# Mutating a minibinder against the LAO/AO transport system kinase

The target is the LAO/AO transport system kinase.

Target sequence: MNEVETPTASRAGTPVANGAGTSAPPLRRSRDVPLLVERARQGDPRAVARLITLVESGDEVLPQVAAALAPHTGRAQVVGLTGSPGVGKSTTTNELVRALRARGHRVGVLAVDPSSPFTGGAILGDRVRMQDHATDPGVYIRSMSSRGHLGGLSAATPAAVRVLEGAGCDVVLVETVGVGQAEVEVASLADTTLVLLAPGMGDAIQAVKAGILEIADIFVVNKADRDGADATVRDIQGMIALGERGPGQWRPQVVRAVAVRSEGIDDIAAAIDKHRRWLDEHGELRRRREARAAAEIEAIALGVLRGRIGSLRDGTALSSLAARVAEGASDPYAAADELLAGLDG

Starting binder sequence: MSLIRRLLNNLTLAFSGLTPEEQREAAEEIIAAFKAIVDRHEAAGRYEFTEEFEDDLWDAAEKIAEKHNLDIVQPNADGEGEMMWAFRAKKN

The two are predicted to dock like this:
Amino acid sequence: MNEVETPTASRAGTPVANGAGTSAPPLRRSRDVPLLVERARQGDPRAVARLITLVESGDEVLPQVAAALAPHTGRAQVVGLTGSPGVGKSTTTNELVRALRARGHRVGVLAVDPSSPFTGGAILGDRVRMQDHATDPGVYIRSMSSRGHLGGLSAATPAAVRVLEGAGCDVVLVETVGVGQAEVEVASLADTTLVLLAPGMGDAIQAVKAGILEIADIFVVNKADRDGADATVRDIQGMIALGERGPGQWRPQVVRAVAVRSEGIDDIAAAIDKHRRWLDEHGELRRRREARAAAEIEAIALGVLRGRIGSLRDGTALSSLAARVAEGASDPYAAADELLAGLDG
Amino acid sequence: MSLIRRLLNNLTLAFSGLTPEEQREAAEEIIAAFKAIVDRHEAAGRYEFTEEFEDDLWDAAEKIAEKHNLDIVQPNADGEGEMMWAFRAKKN
Repeated sequence: MNEVETPTASRAGTPVANGAGTSAPPLRRSRDVPLLVERARQGDPRAVARLITLVESGDEVLPQVAAALAPHTGRAQVVGLTGSPGVGKSTTTNELVRALRARGHRVGVLAVDPSSPFTGGAILGDRVRMQDHATDPGVYIRSMSSRGHLGGLSAATPAAVRVLEGAGCDVVLVETVGVGQAEVEVASLADTTLVLLAPGMGDAIQAVKAGILEIADIFVVNKADRDGADATVRDIQGMIALGERGPGQWRPQVVRAVAVRSEGIDDIAAAIDKHRRWLDEHGELRRRREARAAAEIEAIALGVLRGRIGSLRDGTALSSLAARVAEGASDPYAAADELLAGLDG
Repeated sequence: MSLIRRLLNNLTLAFSGLTPEEQREAAEEIIAAFKAIVDRHEAAGRYEFTEEFEDDLWDAAEKIAEKHNLDIVQPNADGEGEMMWAFRAKKN
């Protein structure tokens, strides 16, 4: 029996193809998740776009999408990029994409910050503009709103990462706004977290106050050609040195960059690779990913259970138990035990 | 202003592998088609980025790309009203 075998394509030179050279069925209105996933794996950009739209909406098919993508997850390094407005985050991201592509990686970019250069281009007078990364088939870019859709940012972002992994990305960059709760949520899904800083802002003190030192694996001091850059680096290094770490724990790295001149970008890429190797060598990549999976499983399970208890409120079981407690014929603990026994039945 | 009108007004088109004249010709067709789609949706009282609106854009983009021997590399749209579509000349 002769099975059809797809030739192995070179990773460095292979575009994310859109089904070139074959006549494929239309994807219009498709909710055929297995078809969408297979087309996305073949590099069909419409299938990828459709899958991301589905995960952003929190659609009923999300479990099917997760199931179809599961065999393909975990292969990409997820890199979180965060920093205050004005530190040059978008320029640094753009230059890092170029450096990763030059190293032969397929790169996915999830831009949650609306100021990203991948989402902020405007047509001025002429409705045509060329951008190198936008037309590079080895780069996939998606902007995601931090607001405006049901399901929340954290629910959509992990699923979007899985879509990009399934489409063949080797590295997924997740770019977020500033410091805060959103950065903590994104850092919890990333394998490697970069924190971008700039001289003269007191950014090192703000990073400590926001707990950023605890989540940063790599600090990037951008605009390092400005006065105060050395002092900023020393402040960060001093804070790192004061941190208590056991033997074998990762020591955060500090990298200088001038992103607008493409300086220091290879040092950032090297630090990312160094951290990936450290995570592998110390078993930390697997531990971090298992902890994230456990937390996600628990959150989903609790959501299902909360929904099942809500259904019991629509029936008579809860109101009957409440009436017995209110009249003194039962107590809340006995009633809760009885309610929980009903879920098992 | 509706989200879909903002997306049109902030549309960025990117091309590679084309002459400036080839880019202009394809871009003019894409802009006209996308404008007609936005006009039609607004006339029907549809102002949001829906699956149907996205599919209408894709259908038009694929038709124009086929006519001009282009691959679609990626689209990108966000809830802030920014949209980009990127195309590449097919290899002969």

Every structure and binding outcome here comes from prediction, and none has been measured.

## Trial 1: A14F+S16A

Problem: Could A14F+S16A, in the starting binder's first strand, weaken the interaction with the target?

Solution: Unlikely; the pair is predicted to strengthen it. Binder A14 only grazes the target, whereas F14 rests against target Q131 and A134. Binder position 16 lies against target T135 as either serine or alanine, and the intervening F15 gains a backbone hydrogen bond to target Q131. The aromatic ring plausibly covers surface that alanine cannot reach, though neither mutation is tested alone. Both carry forward in the incumbent, the best design so far.

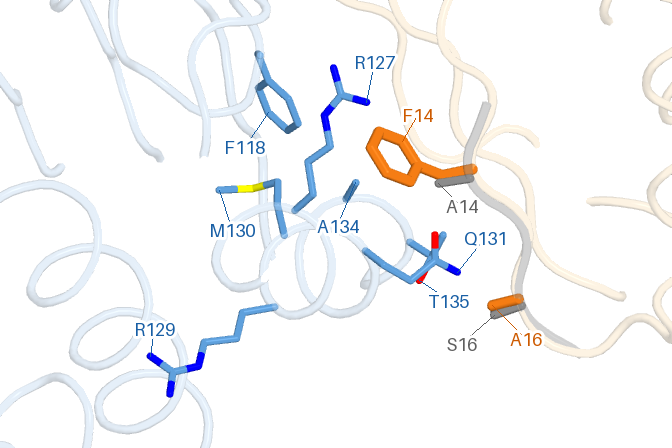
A14F+S16A near target Q131, A134 and T135, with old side chains in gray, new ones in orange and target residues in blue. The close-ups each come from a single predicted structure, whose polar contacts are dashed; the description keeps to bonds found in a majority of the models.

## Trial 2: F15I

Problem: Does F15I, in the same binder strand, do anything to binding at all?

Solution: Yes, it weakens predicted binding. The backbone hydrogen bond from binder F15 to target Q131 disappears, and I15 merely brushes target T135. Binder N76 also stops packing against target S143. Isoleucine has the same backbone groups as phenylalanine, so the effect is probably indirect: the ring may help position the strand. F15 stays.

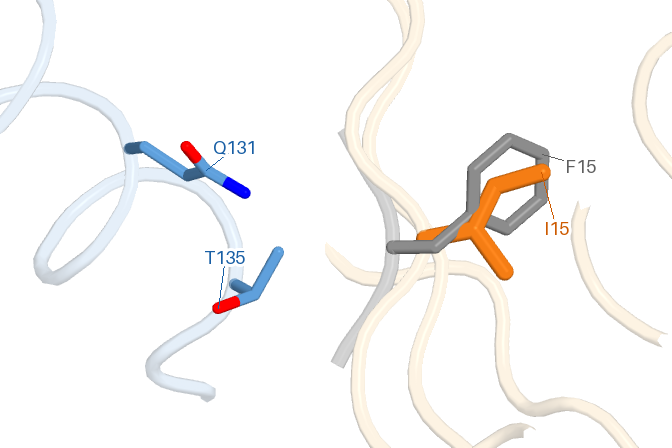
F15I with target Q131 and T135.

## Trial 3: Q74F

Problem: What is the expected affinity change for Q74F, in the binder's second strand?

Solution: A large predicted decrease. Binder Q74 hydrogen-bonds to the backbone of target A134, V139 and I141 while lying against A134 and Y140. F74 instead meets target P45, V48 and Y140, the binder shifts, and its F15 loses the bond to target Q131. Glutamine's amide can donate and accept hydrogen bonds, and new hydrophobic contact apparently cannot replace them. The incumbent keeps Q74.

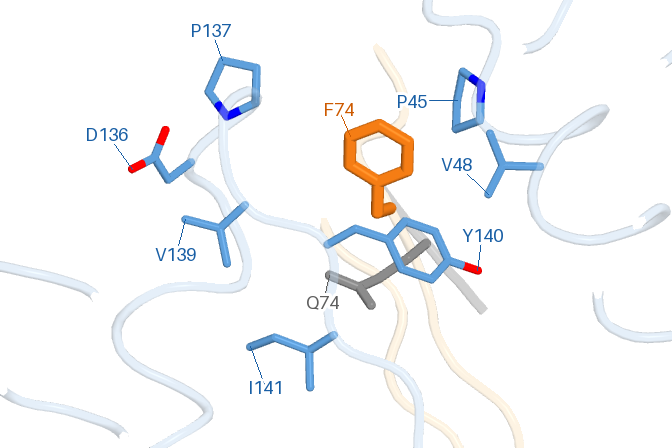
Q74F among target P45, V48, V139, Y140 and I141.

## Trial 4: E51I

Problem: Is binding to the target diminished by E51I, in the binder's third helix?

Solution: Yes, it is predicted to be greatly diminished. Binder E51 forms a salt bridge with target R31, while I51 simply leans on target R29. Binder V73 gains contact with target P137, but binder N76 loses its packing and hydrogen bond with target S143. This arginine-rich patch seems to prefer a negative charge to a hydrocarbon, so E51 is retained.

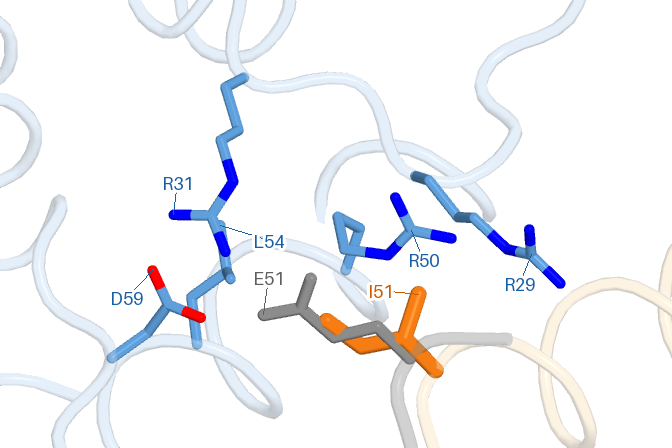
E51I beside target R29, R31 and R50.

## Trial 5: D55E

Problem: How would you rate D55E, also in the binder's third helix, as a modification to binding?

Solution: Harmful, according to the prediction. Binder D55 forms salt bridges with target R46 and R50, lies against R28 and hydrogen-bonds to the backbone of R29. E55 keeps all of this, adding a backbone hydrogen bond to target R28 and packing against R29. The contacts therefore do not explain the decline, although the longer, more flexible side chain may cost more to hold in place. D55 stays.

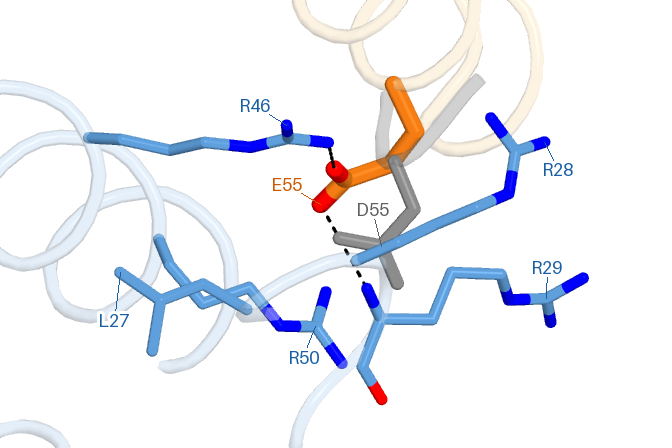
D55E among target R28, R29, R46 and R50.

## Trial 6: A86I

Problem: Would A86I, in the third strand, leave the binder binding any differently from the incumbent?

Solution: Yes, it is expected to bind far more weakly. The methyl group of binder A86 sits against target A134 and T135. With isoleucine there, the binder cannot be placed reliably on the target, so there are no new contacts to interpret. A reasonable inference is that the surfaces approach too closely for a bulky, branched side chain. A86 is kept.

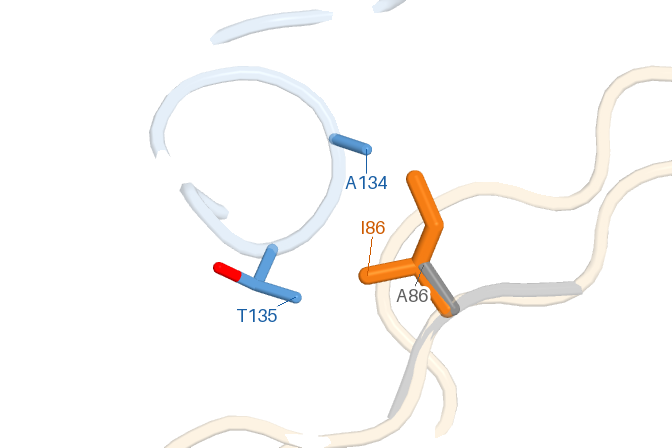
A86I laid onto the incumbent's pose, next to target A134 and T135.

## Trial 7: E52D+Q74M

Problem: Could E52D+Q74M, in the binder's third helix and second strand respectively, weaken the interaction?

Solution: Yes, the modelled interaction is much weaker. Binder position 52 keeps its salt bridge to target R29. Binder M74 touches target Y140 and R142 but makes none of glutamine's hydrogen bonds to the target backbone, and binder F15 again loses its bond to target Q131. The resemblance to Q74F suggests that the missing amide matters, though a contribution from E52D cannot be excluded. Neither mutation is kept.

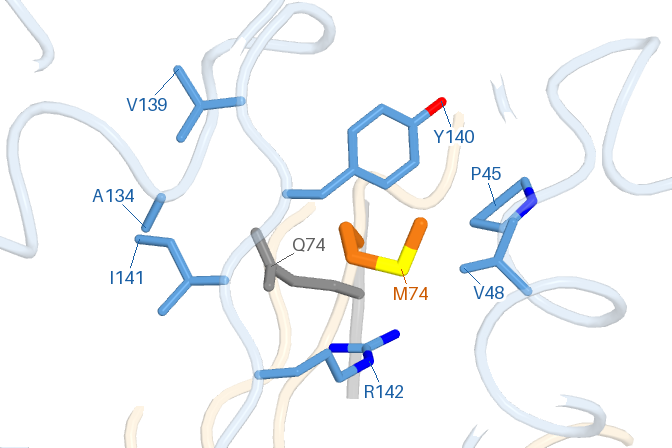
Q74M with target A134, V139, Y140, I141 and R142.

## Trial 8: N76D

Problem: Does N76D, in the binder's second strand, have any effect on binding?

Solution: Yes, it weakens computed binding. Binder N76 rests against target R142 and S143 and hydrogen-bonds to the S143 backbone. D76 preserves these contacts and adds a salt bridge to target R142 and another hydrogen bond to S143, so the contacts give no reason for the loss. Perhaps stripping water from the new charge costs more than the bridge returns. The incumbent stands.

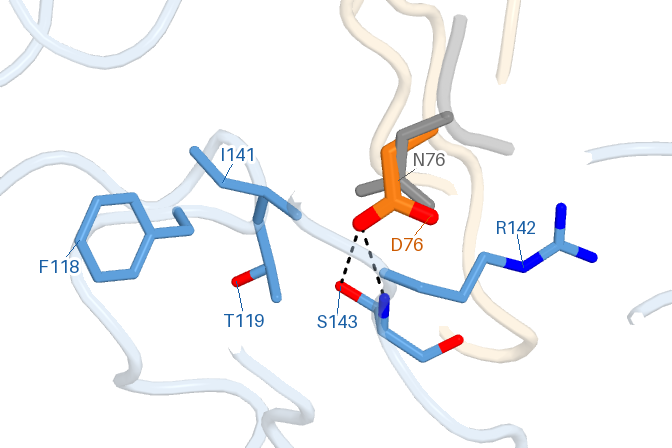
N76D near target T119, R142 and S143.

## Trial 9: V73M+K90L

Problem: What affinity change is expected for V73M+K90L, in the binder's second strand and a loop near its C terminus?

Solution: A steep predicted decrease. In the incumbent, V73 lies against target T135, and K90 has no lasting contact with the target. The variant has no trustworthy bound arrangement. Methionine might crowd the space that valine fits, or replacing the charged lysine might disturb the binder itself, and this trial cannot separate the two. Both mutations are dropped.

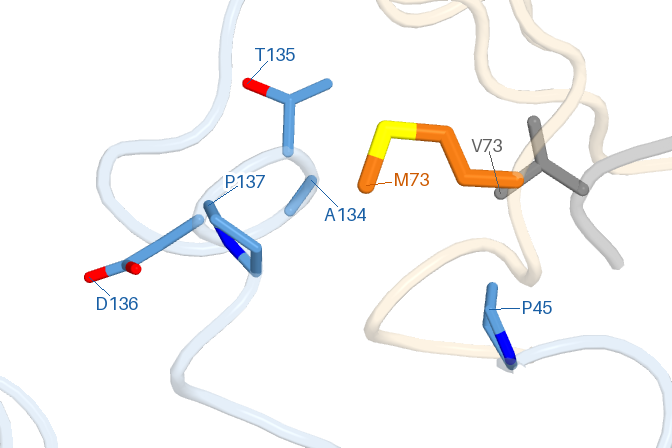
V73M near target P45, A134, T135 and P137.

## Trial 10: P75M

Problem: Is binding diminished by P75M, in the binder's second strand?

Solution: No, it is predicted to be enhanced. Both proline and methionine contact target A49. Elsewhere, binder E51 gains a backbone hydrogen bond to target R50, while binder N76 stops packing against target S143. Flexible methionine may fit the small hydrophobic alanine better, or removing proline's ring may relax the strand. P75M joins the incumbent.

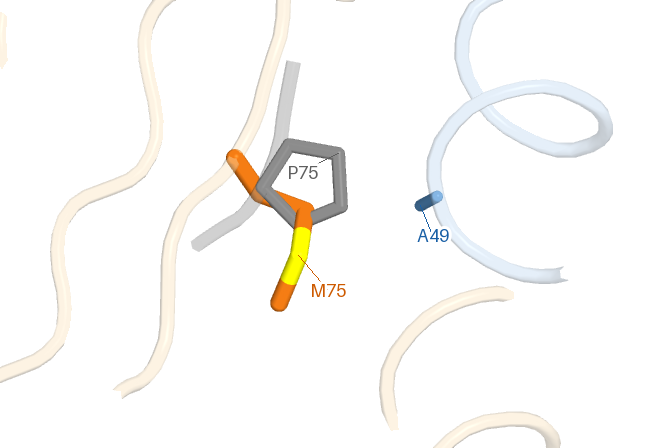
P75M beside target A49.

## Trial 11: D55L

Problem: How does D55L, in the binder's third helix, rate as a modification to binding?

Solution: Very harmful, the prediction suggests. Binder D55 bridges to target R46 and R50 and makes backbone-mediated hydrogen bonds with R28 and R29. Leucine has a similar branched shape but no charge, and the variant yields no dependable placement on the target. Taken with the milder loss from D55E, this suggests that charge matters most here and that aspartate's shorter reach also helps. D55 remains.

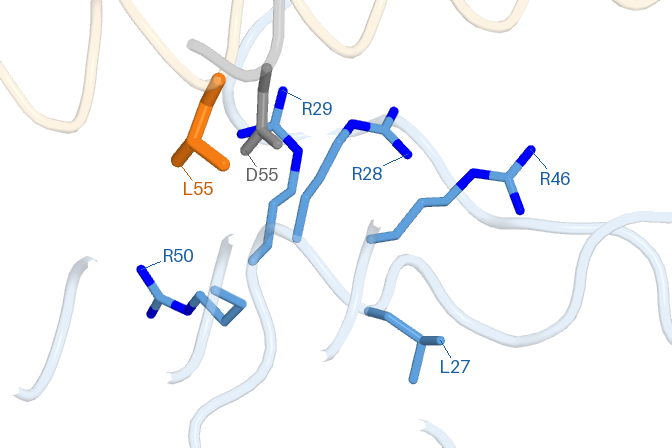
D55L with target R28, R29, R46 and R50.

## Trial 12: F87L

Problem: Would F87L, in the third strand, make the binder hold the target any differently from the incumbent?

Solution: No, predicted binding is essentially the same. Either side chain only skims target T135, which may explain the tolerance. Binder N76 loses its hydrogen bond to the backbone of target S143 at no evident cost. With nothing gained, the incumbent keeps F87.

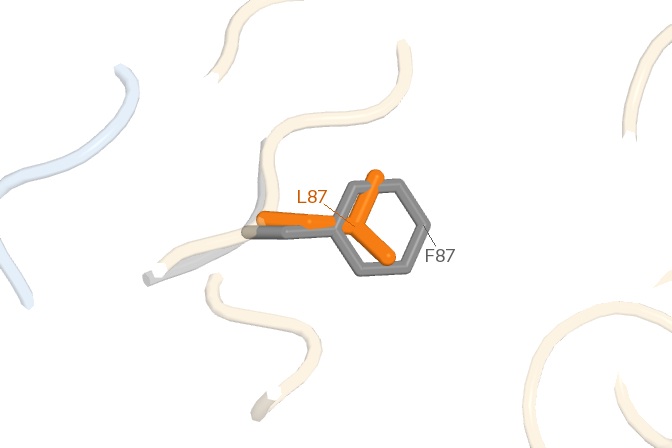
F87L, with no target residue close enough to be drawn.

## Trial 13: F49Y

Problem: Could F49Y, in a binder loop, weaken the interaction with the target?

Solution: Unlikely; it is expected to strengthen it. Both rings make only glancing contact with target T53, so the added hydroxyl has no obvious direct role. The gains lie elsewhere: binder E51 forms a salt bridge with target R50, and binder A77 makes a backbone hydrogen bond to target R142. Tyrosine may subtly alter how the binder sits. F49Y is carried forward.

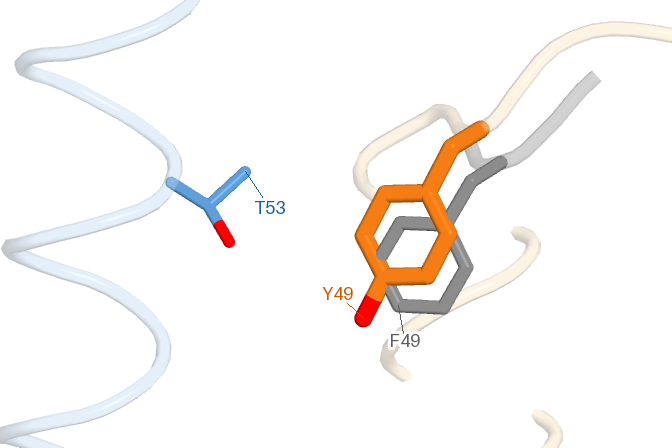
F49Y beside target T53.

## Trial 14: D56L

Problem: Does D56L, in the binder's third helix, change binding at all?

Solution: Yes, it sharply weakens predicted binding. Binder D56 forms a salt bridge with target R28, whereas L56 finds no stable partner. The bridge from binder E51 to target R50 also goes, as does the contact between binder M75 and target A49. Removing this charge appears to loosen the interface beyond the mutated site. D56 is kept.

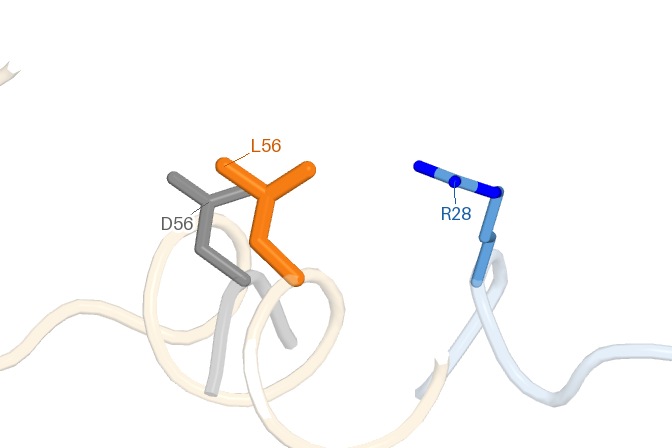
D56L beside target R28.

## What the target wants from a binder

The best design overall carries A14F+S16A+F49Y+P75M and is predicted to bind far better than the starting binder.

Final binder sequence: MSLIRRLLNNLTLFFAGLTPEEQREAAEEIIAAFKAIVDRHEAAGRYEYTEEFEDDLWDAAEKIAEKHNLDIVQMNADGEGEMMWAFRAKKN

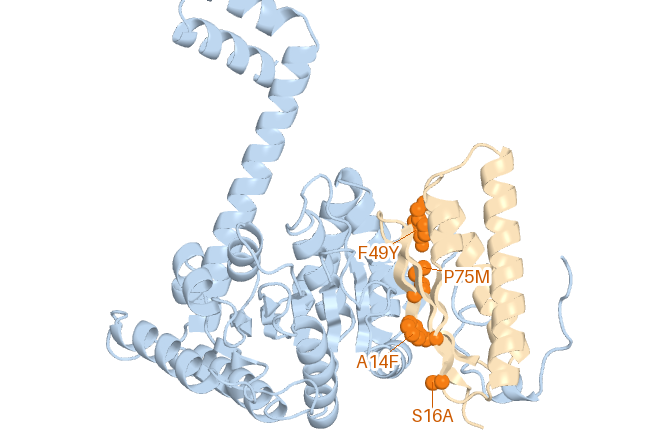
The whole final complex, with the target in pale blue, the binder in pale orange and the side chains of A14F+S16A+F49Y+P75M as orange spheres.

The predictions favor an acidic helix facing target R28, R31, R46 and R50. Binder E51, D55 and D56 each fare much worse when made hydrophobic, and position 55 prefers aspartate to glutamate. Binder E54, D59 and E62 add salt bridges, and W58 covers target P45, R46 and A49, although these binder positions go untested.

In the binder's second strand, the predictions favor neutral amides: Q74 to bond with the backbone of target A134, V139 and I141, and N76 beside target R142. Nonpolar replacements at binder position 74 are best avoided, as is aspartate at 76, despite its extra salt bridge. Between them, methionine does better than proline against target A49.

Around target Q131, A134 and T135, the favored size depends on the position. Binder F14 with A16 does well, F15 outperforms isoleucine, and position 86 seems to need a small residue. Keeping binder V73 and K90 is prudent, since changing them together is costly. At the fringe of the interface, the predictions tolerate leucine at binder position 87 and favor tyrosine at 49.